# Mutating a helical minibinder against SecB

The surface of SecB that this binder covers centers on a helical stretch, where proline, tyrosine and leucine side chains lie among lysines. Beside it runs a loop bearing a phenylalanine, a tyrosine and aspartates, and a strand borders the site. SecB, here from Enterobacterales, is a chaperone that keeps proteins unfolded before export.

Target sequence: MNVTIIAKKVTKLEFTELLKGEIEQDSQVNINIGSDIFANSQNKKLFRIKYPVTLTIRDIIRVSIYYEFDFATDEEITPDILDSDLVKIKAPSLAYPYIKLYLENIIAISGYPNVNIPFIDFYDTPLNLKPKK

Starting binder, 86 residues: GLDELIRRLYALLARAQAFLNSIPDSNPELKKKVRRWMRNTELSIDQLEEVKEMKPGPDREERLEAYESMAEDLIDWAEKKMAANQ

Modelled complex:
Amino acid sequence: MNVTIIAKKVTKLEFTELLKGEIEQDSQVNINIGSDIFANSQNKKLFRIKYPVTLTIRDIIRVSIYYEFDFATDEEITPDILDSDLVKIKAPSLAYPYIKLYLENIIAISGYPNVNIPFIDFYDTPLNLKPKK
Amino acid sequence: GLDELIRRLYALLARAQAFLNSIPDSNPELKKKVRRWMRNTELSIDQLEEVKEMKPGPDREERLEAYESMAEDLIDWAEKKMAANQ
């Protein structure tokens, strides 16, 4: 199944300075990515994923965004496919370069040093999905 | 250009496979990081190859910005990591 991004936008941005010791985390940089999936009942070849992303740099900042992506496929999407590798692996693999670039740019223009946001292998660590009610 | 970037990624991927083979089983965390890097690099190559086939225009340039940024970070990580272990 071929999947392409047809639209994207950030709908929420929170940027918070952290006090020393305010959070405990093992790594200097931690990124957490959720996934909220919306089927299109009018067009079975379209779907939307909202990615809630939280980036925490230990003792420095927390950045939270909602990055929303509209995807198109070359095949009709069934409910089984929406709980499959398409949304757990392929879609987030396509979206991640945009998420990483956005977060790195926001940090840089906010006056903080460059941050190396870690690479994610969604084939090794697929996203856990919560069904939309 | 884009062809040169893709050639650099392929070359680094080959070096990374040899590097991965040289990492002892007693260092599984480094092996995991190298495997993660290799998977992301394979995906990056695929994405850059797809952009090569796009018509010139703003859609192509937008994708290229994100994909080239990812590719440059992949190159930087590999060069630093493999140089540190030579």
């Amino acid at each position: 199944m071929n999947v392409t991004i047809i639209a994207k936008k950030v709908t929420k941005l929170e940027f918070t300075e952290l006090l020393k010791g305010e959070i405990e985390q093992d790594s200097q940089v931690n990124i957490n990515i959720g996934s909220d999936i919306f089927a299109n009942s009018q067009n079975k070849k379209l779907f939307r994923i909202k990615y809630p992303v939280t980036l925490t740099i230990r003792d420095i900042i927390r950045v939270s965004i909602y990055y929303e992506f509209d995807f198109a496929t070359d095949e009709e999407i069934t409910p089984d496919i929406l709980d499959s590798d398409l949304v757990k692996i392929k879609a987030p693999s396509l979206a991640y370069p945009y998420i990483k670039l956005y977060l790195e740019n926001i940090i840089a223009i906010s006056g903080y040093p460059n941050v190396n946001i870690p690479f994610i292998d969604f084939y090794d660590t697929p996203l856990n999905l919560k069904p939309k009610k | 250009g884009l062809d040169e970037l893709i050639r650099r990624l392929y070359a680094l991927l080959a070096r990374a496979q040899a590097f991965l083979n040289s990492i002892p089983d007693s260092n599984p965390e480094l092996k995991k990081k190298v495997r993660r890097w290799m998977r992301n690099t394979e995906l990056s190559i695929d994405q850059l190859e797809e952009v090569k086939e796009m018509k010139p225009g703003p859609d192509r340039e937008e994708r290229l910005e994100a994909y080239e940024s990812m590719a440059e970070d992949l190159i930087d990580w590999a060069e630093k990591k493999m140089a540190a272990n030579q």

All structures and binding outcomes here come from computation, and none has been measured. The binder meets the target with its second and third helices. Each round mutates the template, meaning the best binder so far, and is judged against it.

## Round 1: Asp73Glu

The Asp73Glu change is predicted to hurt binding. In the template, Asp73 on helix 3 forms a salt bridge with the target's Lys100 and rests against its Phe119, close to the like charge of its Glu104. Glutamate keeps the charge but reaches farther, which may spoil the bridge or increase repulsion. The variant has no reliable placement on SecB to settle this, and it is dropped.

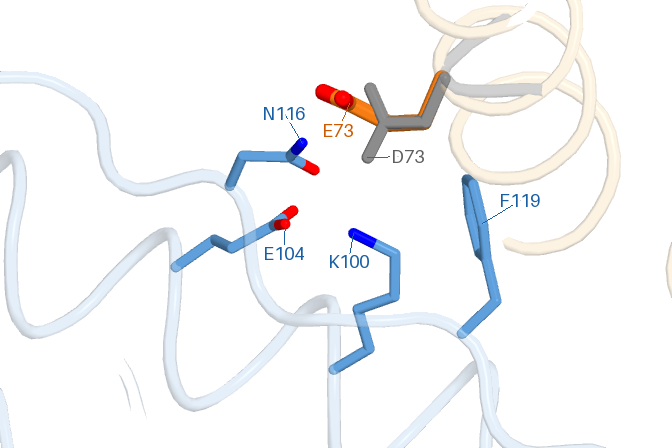
Asp73Glu overlaid on the template's pose near target Lys100, Glu104 and Phe119, with the old side chain gray, the new one orange and target residues blue. Throughout, dashed lines are the polar contacts of just the one model drawn; some don't hold up in repeat predictions, and the text doesn't count them.

## Round 2: Met70Leu

As far as predicted binding goes, Met70Leu is detrimental. Met70, on helix 3, lies against the target's Pro97, Lys100 and Phe119, spanning its helix and loop. Leucine is also hydrophobic, but shorter and branched, so it may fit this space less well than flexible methionine. The docking becomes uncertain, and Met70 stays.

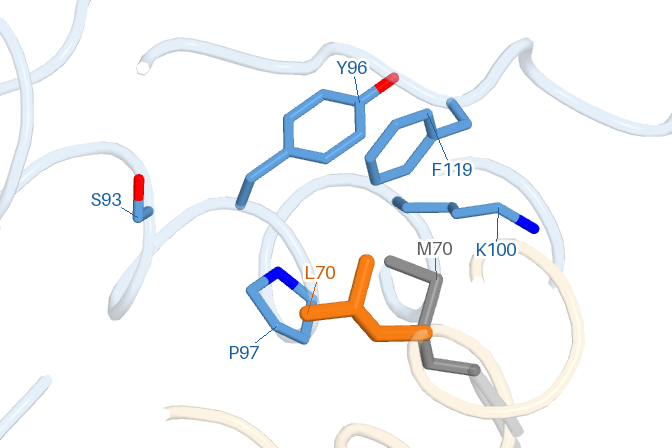
Met70Leu with target Tyr96, Pro97, Lys100 and Phe119.

## Round 3: Ala66Asp

The Ala66Asp variant loses affinity in the prediction. The methyl group of Ala66, on helix 3, sits against the target's Pro97 and Tyr98. Aspartate would press a charge onto those rings, probably shedding water without gaining a partner. No dependable complex emerges, and the template is unchanged.

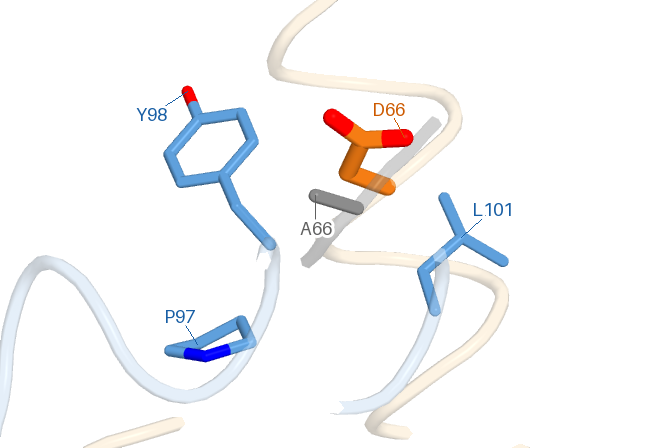
Ala66Asp overlaid on the template's pose beside target Pro97, Tyr98 and Leu101.

## Round 4: Asn40Asp + Glu62Lys

What Asn40Asp + Glu62Lys produces is weaker computed binding. Asn40, on helix 2, hydrogen bonds to the backbone of the target's Ile120, and Glu62, on helix 3, forms a salt bridge with the target's Lys8. Aspartate lacks asparagine's hydrogen-donating amide, while lysine sets like charges face to face. Either could explain the poorly defined complex, and neither is kept.

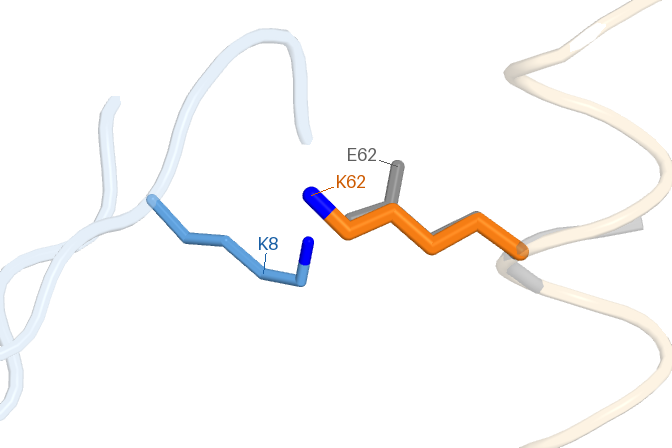
The Glu62Lys mutation of this pair, overlaid on the template's pose near target Lys8.

## Round 5: Ala66Tyr + Trp77Val

For the Ala66Tyr + Trp77Val variant, binding is predicted to deteriorate. Tyrosine puts a large ring where alanine fits against the target's Pro97 and Tyr98. Farther along helix 3, valine removes the broad ring that Trp77 lays on the target's Phe119. Crowding, lost packing or both may be responsible. The variant has no convincing binding mode and is set aside.

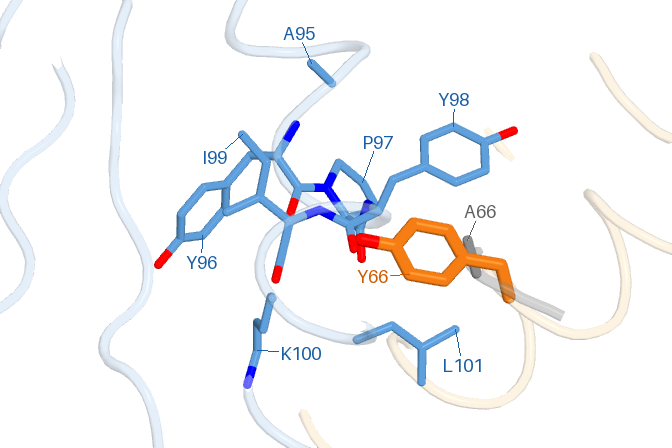
The Ala66Tyr mutation of this pair, overlaid on the template's pose among target Pro97, Tyr98, Lys100 and Leu101.

## Round 6: Gln47Tyr

If Gln47Tyr is made, the binder is expected to bind worse. Gln47, on helix 2, only grazes the target's Ser93, Leu94 and Pro97. A rigid aromatic ring may be too bulky there, although such faint contacts explain little. The binder's position becomes uncertain, and glutamine stays.

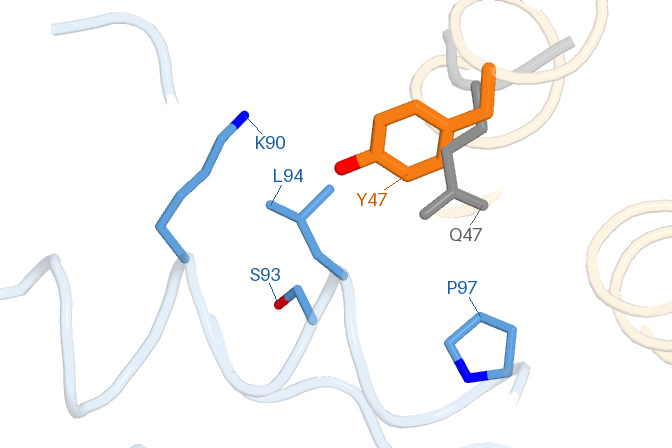
Gln47Tyr with target Lys90, Ser93, Leu94 and Pro97.

## Round 7: Glu62Lys

The Glu62Lys change, now on its own, hurts modelled binding. The acid that pairs with the target's Lys8 becomes a base, so attraction presumably turns to repulsion, and no trustworthy pose results. This mutation could account for round 4 by itself, leaving the effect of Asn40Asp unknown. Glu62 stays.

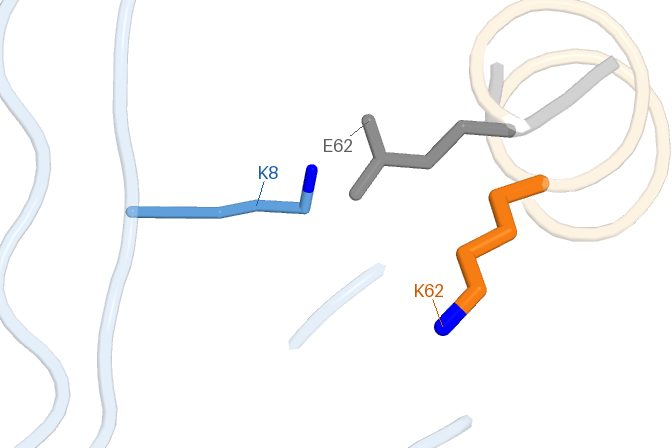
Glu62Lys beside target Lys8.

## Round 8: Asn40Met + Arg63Phe

For binding to the target, Asn40Met + Arg63Phe is predicted to be detrimental. Asn40 and Arg63, the latter on helix 3, hydrogen bond to the target's backbone at Ile120 and Ile5 respectively. The nonpolar replacements cannot make equivalent bonds, and the phenyl ring may also be hard to accommodate. With the complex unresolved, their effects cannot be separated. Both are discarded.

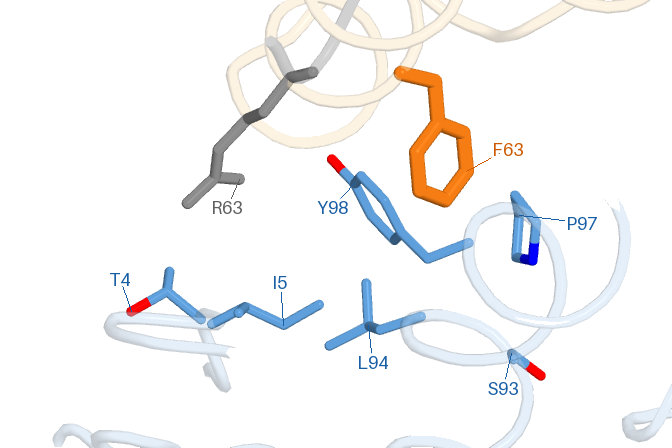
The Arg63Phe mutation of this pair, with target Ile5, Leu94, Pro97 and Tyr98.

## Round 9: Ala66Phe + Met70Trp

The Ala66Phe + Met70Trp variant loses predicted affinity. These positions are a turn apart on helix 3, and both original residues touch the target's Pro97. Enlarging them together plausibly holds the helix away from SecB, however well aromatic rings might otherwise suit a hydrophobic patch. The variant finds no clear seat, and the template stands.

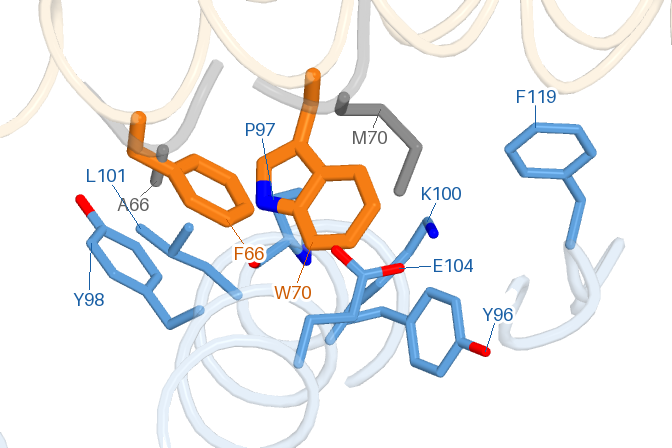
Ala66Phe + Met70Trp overlaid on the template's pose near target Pro97, Tyr98, Lys100, Leu101 and Phe119.

## Round 10: Glu62Lys + Ala66Ser

Glu62Lys + Ala66Ser produces weaker binding in the calculation, with no dependable docking. Serine adds a polar hydroxyl where alanine meets the target's Pro97 and Tyr98, a much milder change than the others tried there. Since reversing the charge opposite the target's Lys8 is already unfavorable alone, this round says little about serine. Neither mutation is retained.

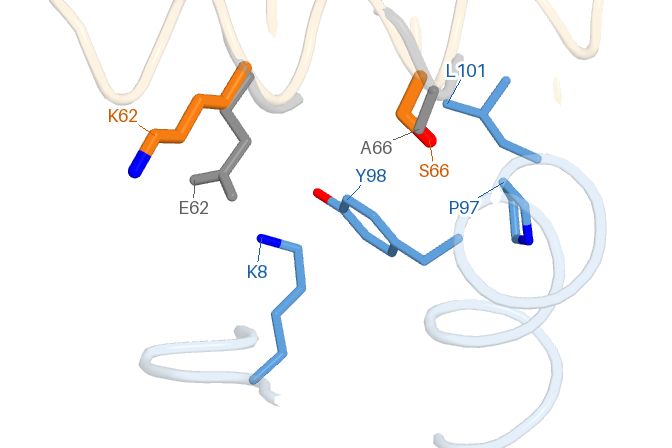
Glu62Lys + Ala66Ser overlaid on the template's pose near target Lys8, Pro97, Tyr98 and Leu101.

## Round 11: Val34Ala

For the Val34Ala variant, predicted binding improves greatly. Neither valine nor alanine at this helix 2 position makes a lasting contact with SecB, but the neighbors rearrange. The binder's Arg36 leaves the target's Phe119, settles against its Tyr123 and Asp124, and gains a salt bridge with Asp124. The binder's Arg39 gives up its packing and salt bridge with the target's Asp121.

Alanine favors helices more than β-branched valine does, so it may steady helix 2 or change how it packs within the binder, an indirect effect that the contacts cannot confirm. This variant becomes the template.

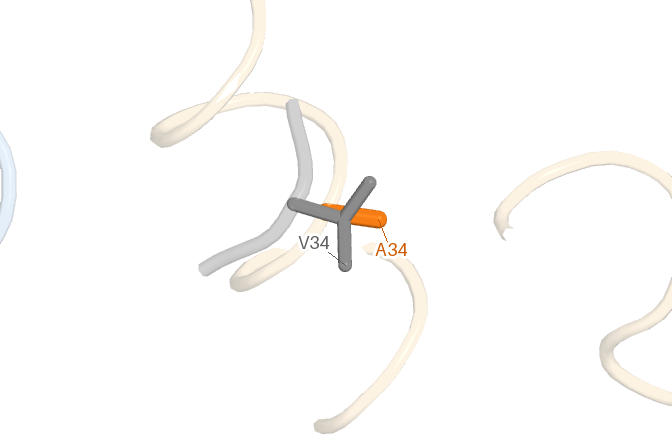
Val34Ala with the old binder overlaid on the new pose and no target residue near enough to draw.

## Round 12: Ser69Gln

With Ser69Gln, the binder is expected to bind worse. Ser69, on helix 3, just brushes the target's Lys100, whereas the longer glutamine brushes its Leu101 and Glu104. The extra reach brings no firm interaction, and these marginal contacts do not explain the loss. Ser69 stays.

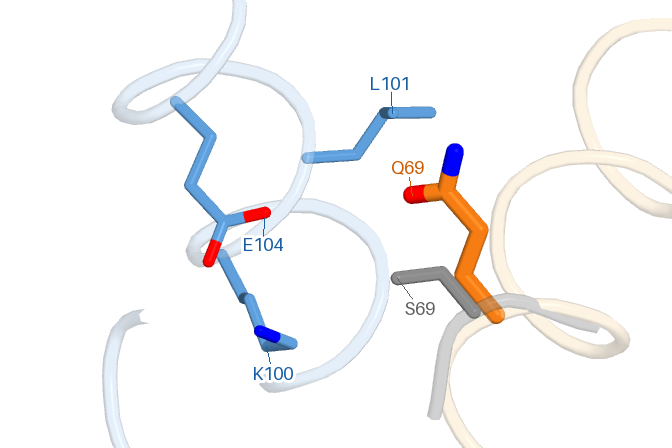
Ser69Gln with target Lys100, Leu101 and Glu104.

## Round 13: Arg39Lys + Arg63Ala

The Arg39Lys + Arg63Ala change is predicted to help binding. On helix 2, Lys39 keeps arginine's positive charge and its packing against the target's Tyr123. In this template Arg63 only skims the target's Tyr98, and alanine does the same. Meanwhile, the binder's Gln47 trades packing on the target's Leu94 for a hydrogen bond to the backbone of its Ser93.

Removing a long, little-used side chain may let the helices settle better, but neither mutation can be credited alone. Both enter the template.

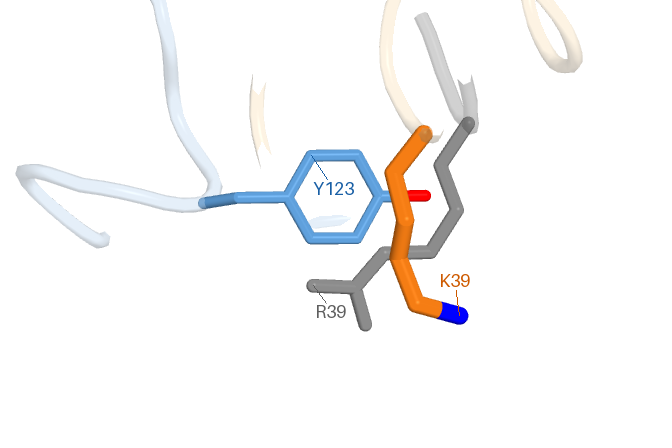
The Arg39Lys mutation of this pair, beside target Tyr123.

## Round 14: Tyr67Gly

As far as computed binding goes, Tyr67Gly is detrimental. Tyr67, on helix 3, hydrogen bonds to the backbone of the target's Leu94 and lays its ring against the target's Pro97 and Tyr98. Glycine loses all of this, and the bond from the binder's Gln47 to the target's Ser93 also disappears. The lost contacts likely explain the result, perhaps together with glycine's tendency to loosen helices. Tyr67 stays.

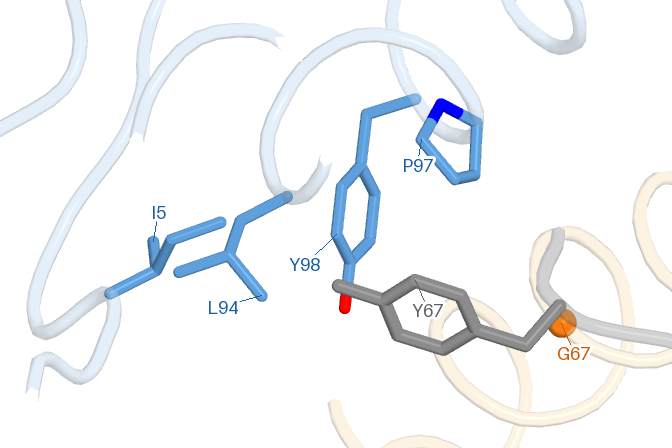
Tyr67Gly with target Ile5, Leu94, Pro97 and Tyr98.

## Round 15: Ala63Leu

The Ala63Leu variant suffers a large loss of predicted affinity. Leucine presses against the target's Tyr98, which alanine scarcely reaches, but other contacts give way. The binder's Glu62 no longer packs on that tyrosine, its Gln47 loses the bond to the target's Ser93, and its Arg36 loses a salt bridge with the target's Asp121.

Leucine may act as a wedge that shifts the whole binder. That would be consistent with the phenylalanine variant in round 8, while the more flexible arginine could bend away. Ala63 stays.

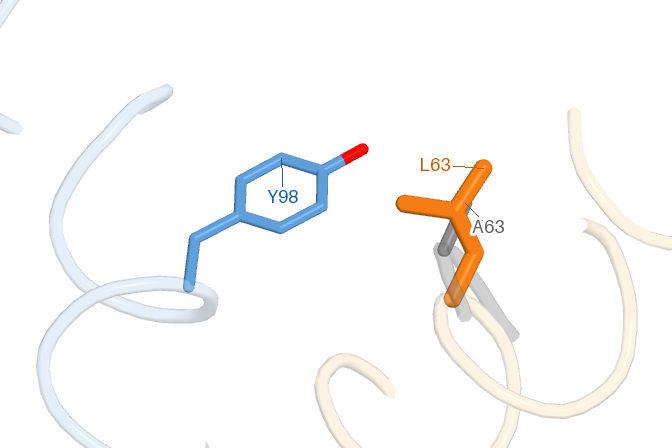
Ala63Leu beside target Tyr98.

## Round 16: Glu68Met + Leu74Met

What Glu68Met + Leu74Met produces is tighter predicted binding. Both positions are on helix 3. Residue 68 has no persistent target contact before or after, and Met74 rests on the target's Phe119 just as leucine does. Methionine may mold better to that ring, or removing the charge at 68 may benefit the binder itself. The contacts do not distinguish these possibilities, and both mutations are kept.

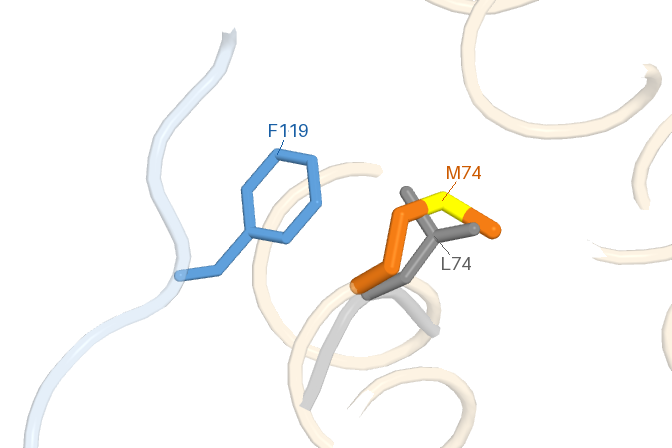
The Leu74Met mutation of this pair, beside target Phe119.

## The resulting design

The round 16 variant is the best overall, carrying Val34Ala + Arg39Lys + Arg63Ala + Glu68Met + Leu74Met. It is predicted to bind far better than the starting binder, with a confidently modelled interface.

Final binder: GLDELIRRLYALLARAQAFLNSIPDSNPELKKKARRWMKNTELSIDQLEEVKEMKPGPDREEALEAYMSMAEDMIDWAEKKMAANQ

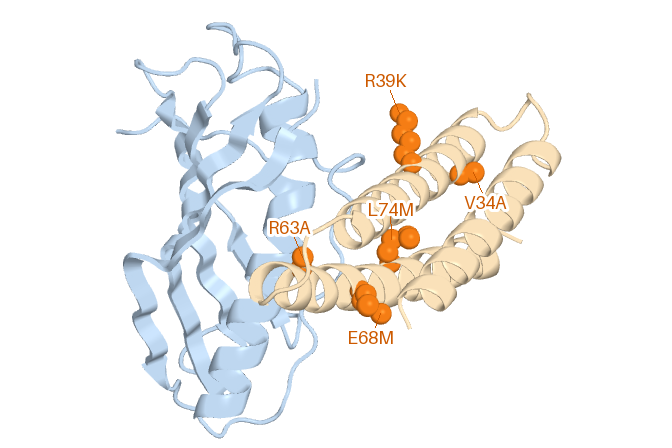
The final complex, with the target pale blue, the binder pale orange and side chains that differ from the start shown as orange spheres.

## What SecB wants from a binder

The predictions favor a closely fitted hydrophobic face on helix 3. Small Ala66 sits against the target's Pro97, Tyr98 and Leu101, while Tyr67 supplies both ring packing and a hydrogen bond to the target's backbone. Flexible Met70 reaches the target's Tyr96, Pro97, Lys100 and Phe119, and the binder's Met74 and Trp77 add cover over that phenylalanine.

Around this face, the predictions favor complementary charges: binder Glu62 opposite target Lys8, a short acid at 73 opposite target Lys100, and binder Arg36 opposite target Asp121 and Asp124. On helix 2, Lys39 packs on the target's Tyr123, and the amides of Asn40 and Gln47 hydrogen bond to the target's Asp121 and Ser93 backbone respectively. Alanine is favored at 34, away from the interface, and over leucine at 63.

The predictions argue against reversing the charge at 62, putting an acid at 66, stripping the ring from 67, lengthening 69 or 73, and placing leucine at 63 or 70 or tyrosine at 47. Aromatic rings at 63, 66 and 70 also look unfavorable, though they appear only in paired mutations.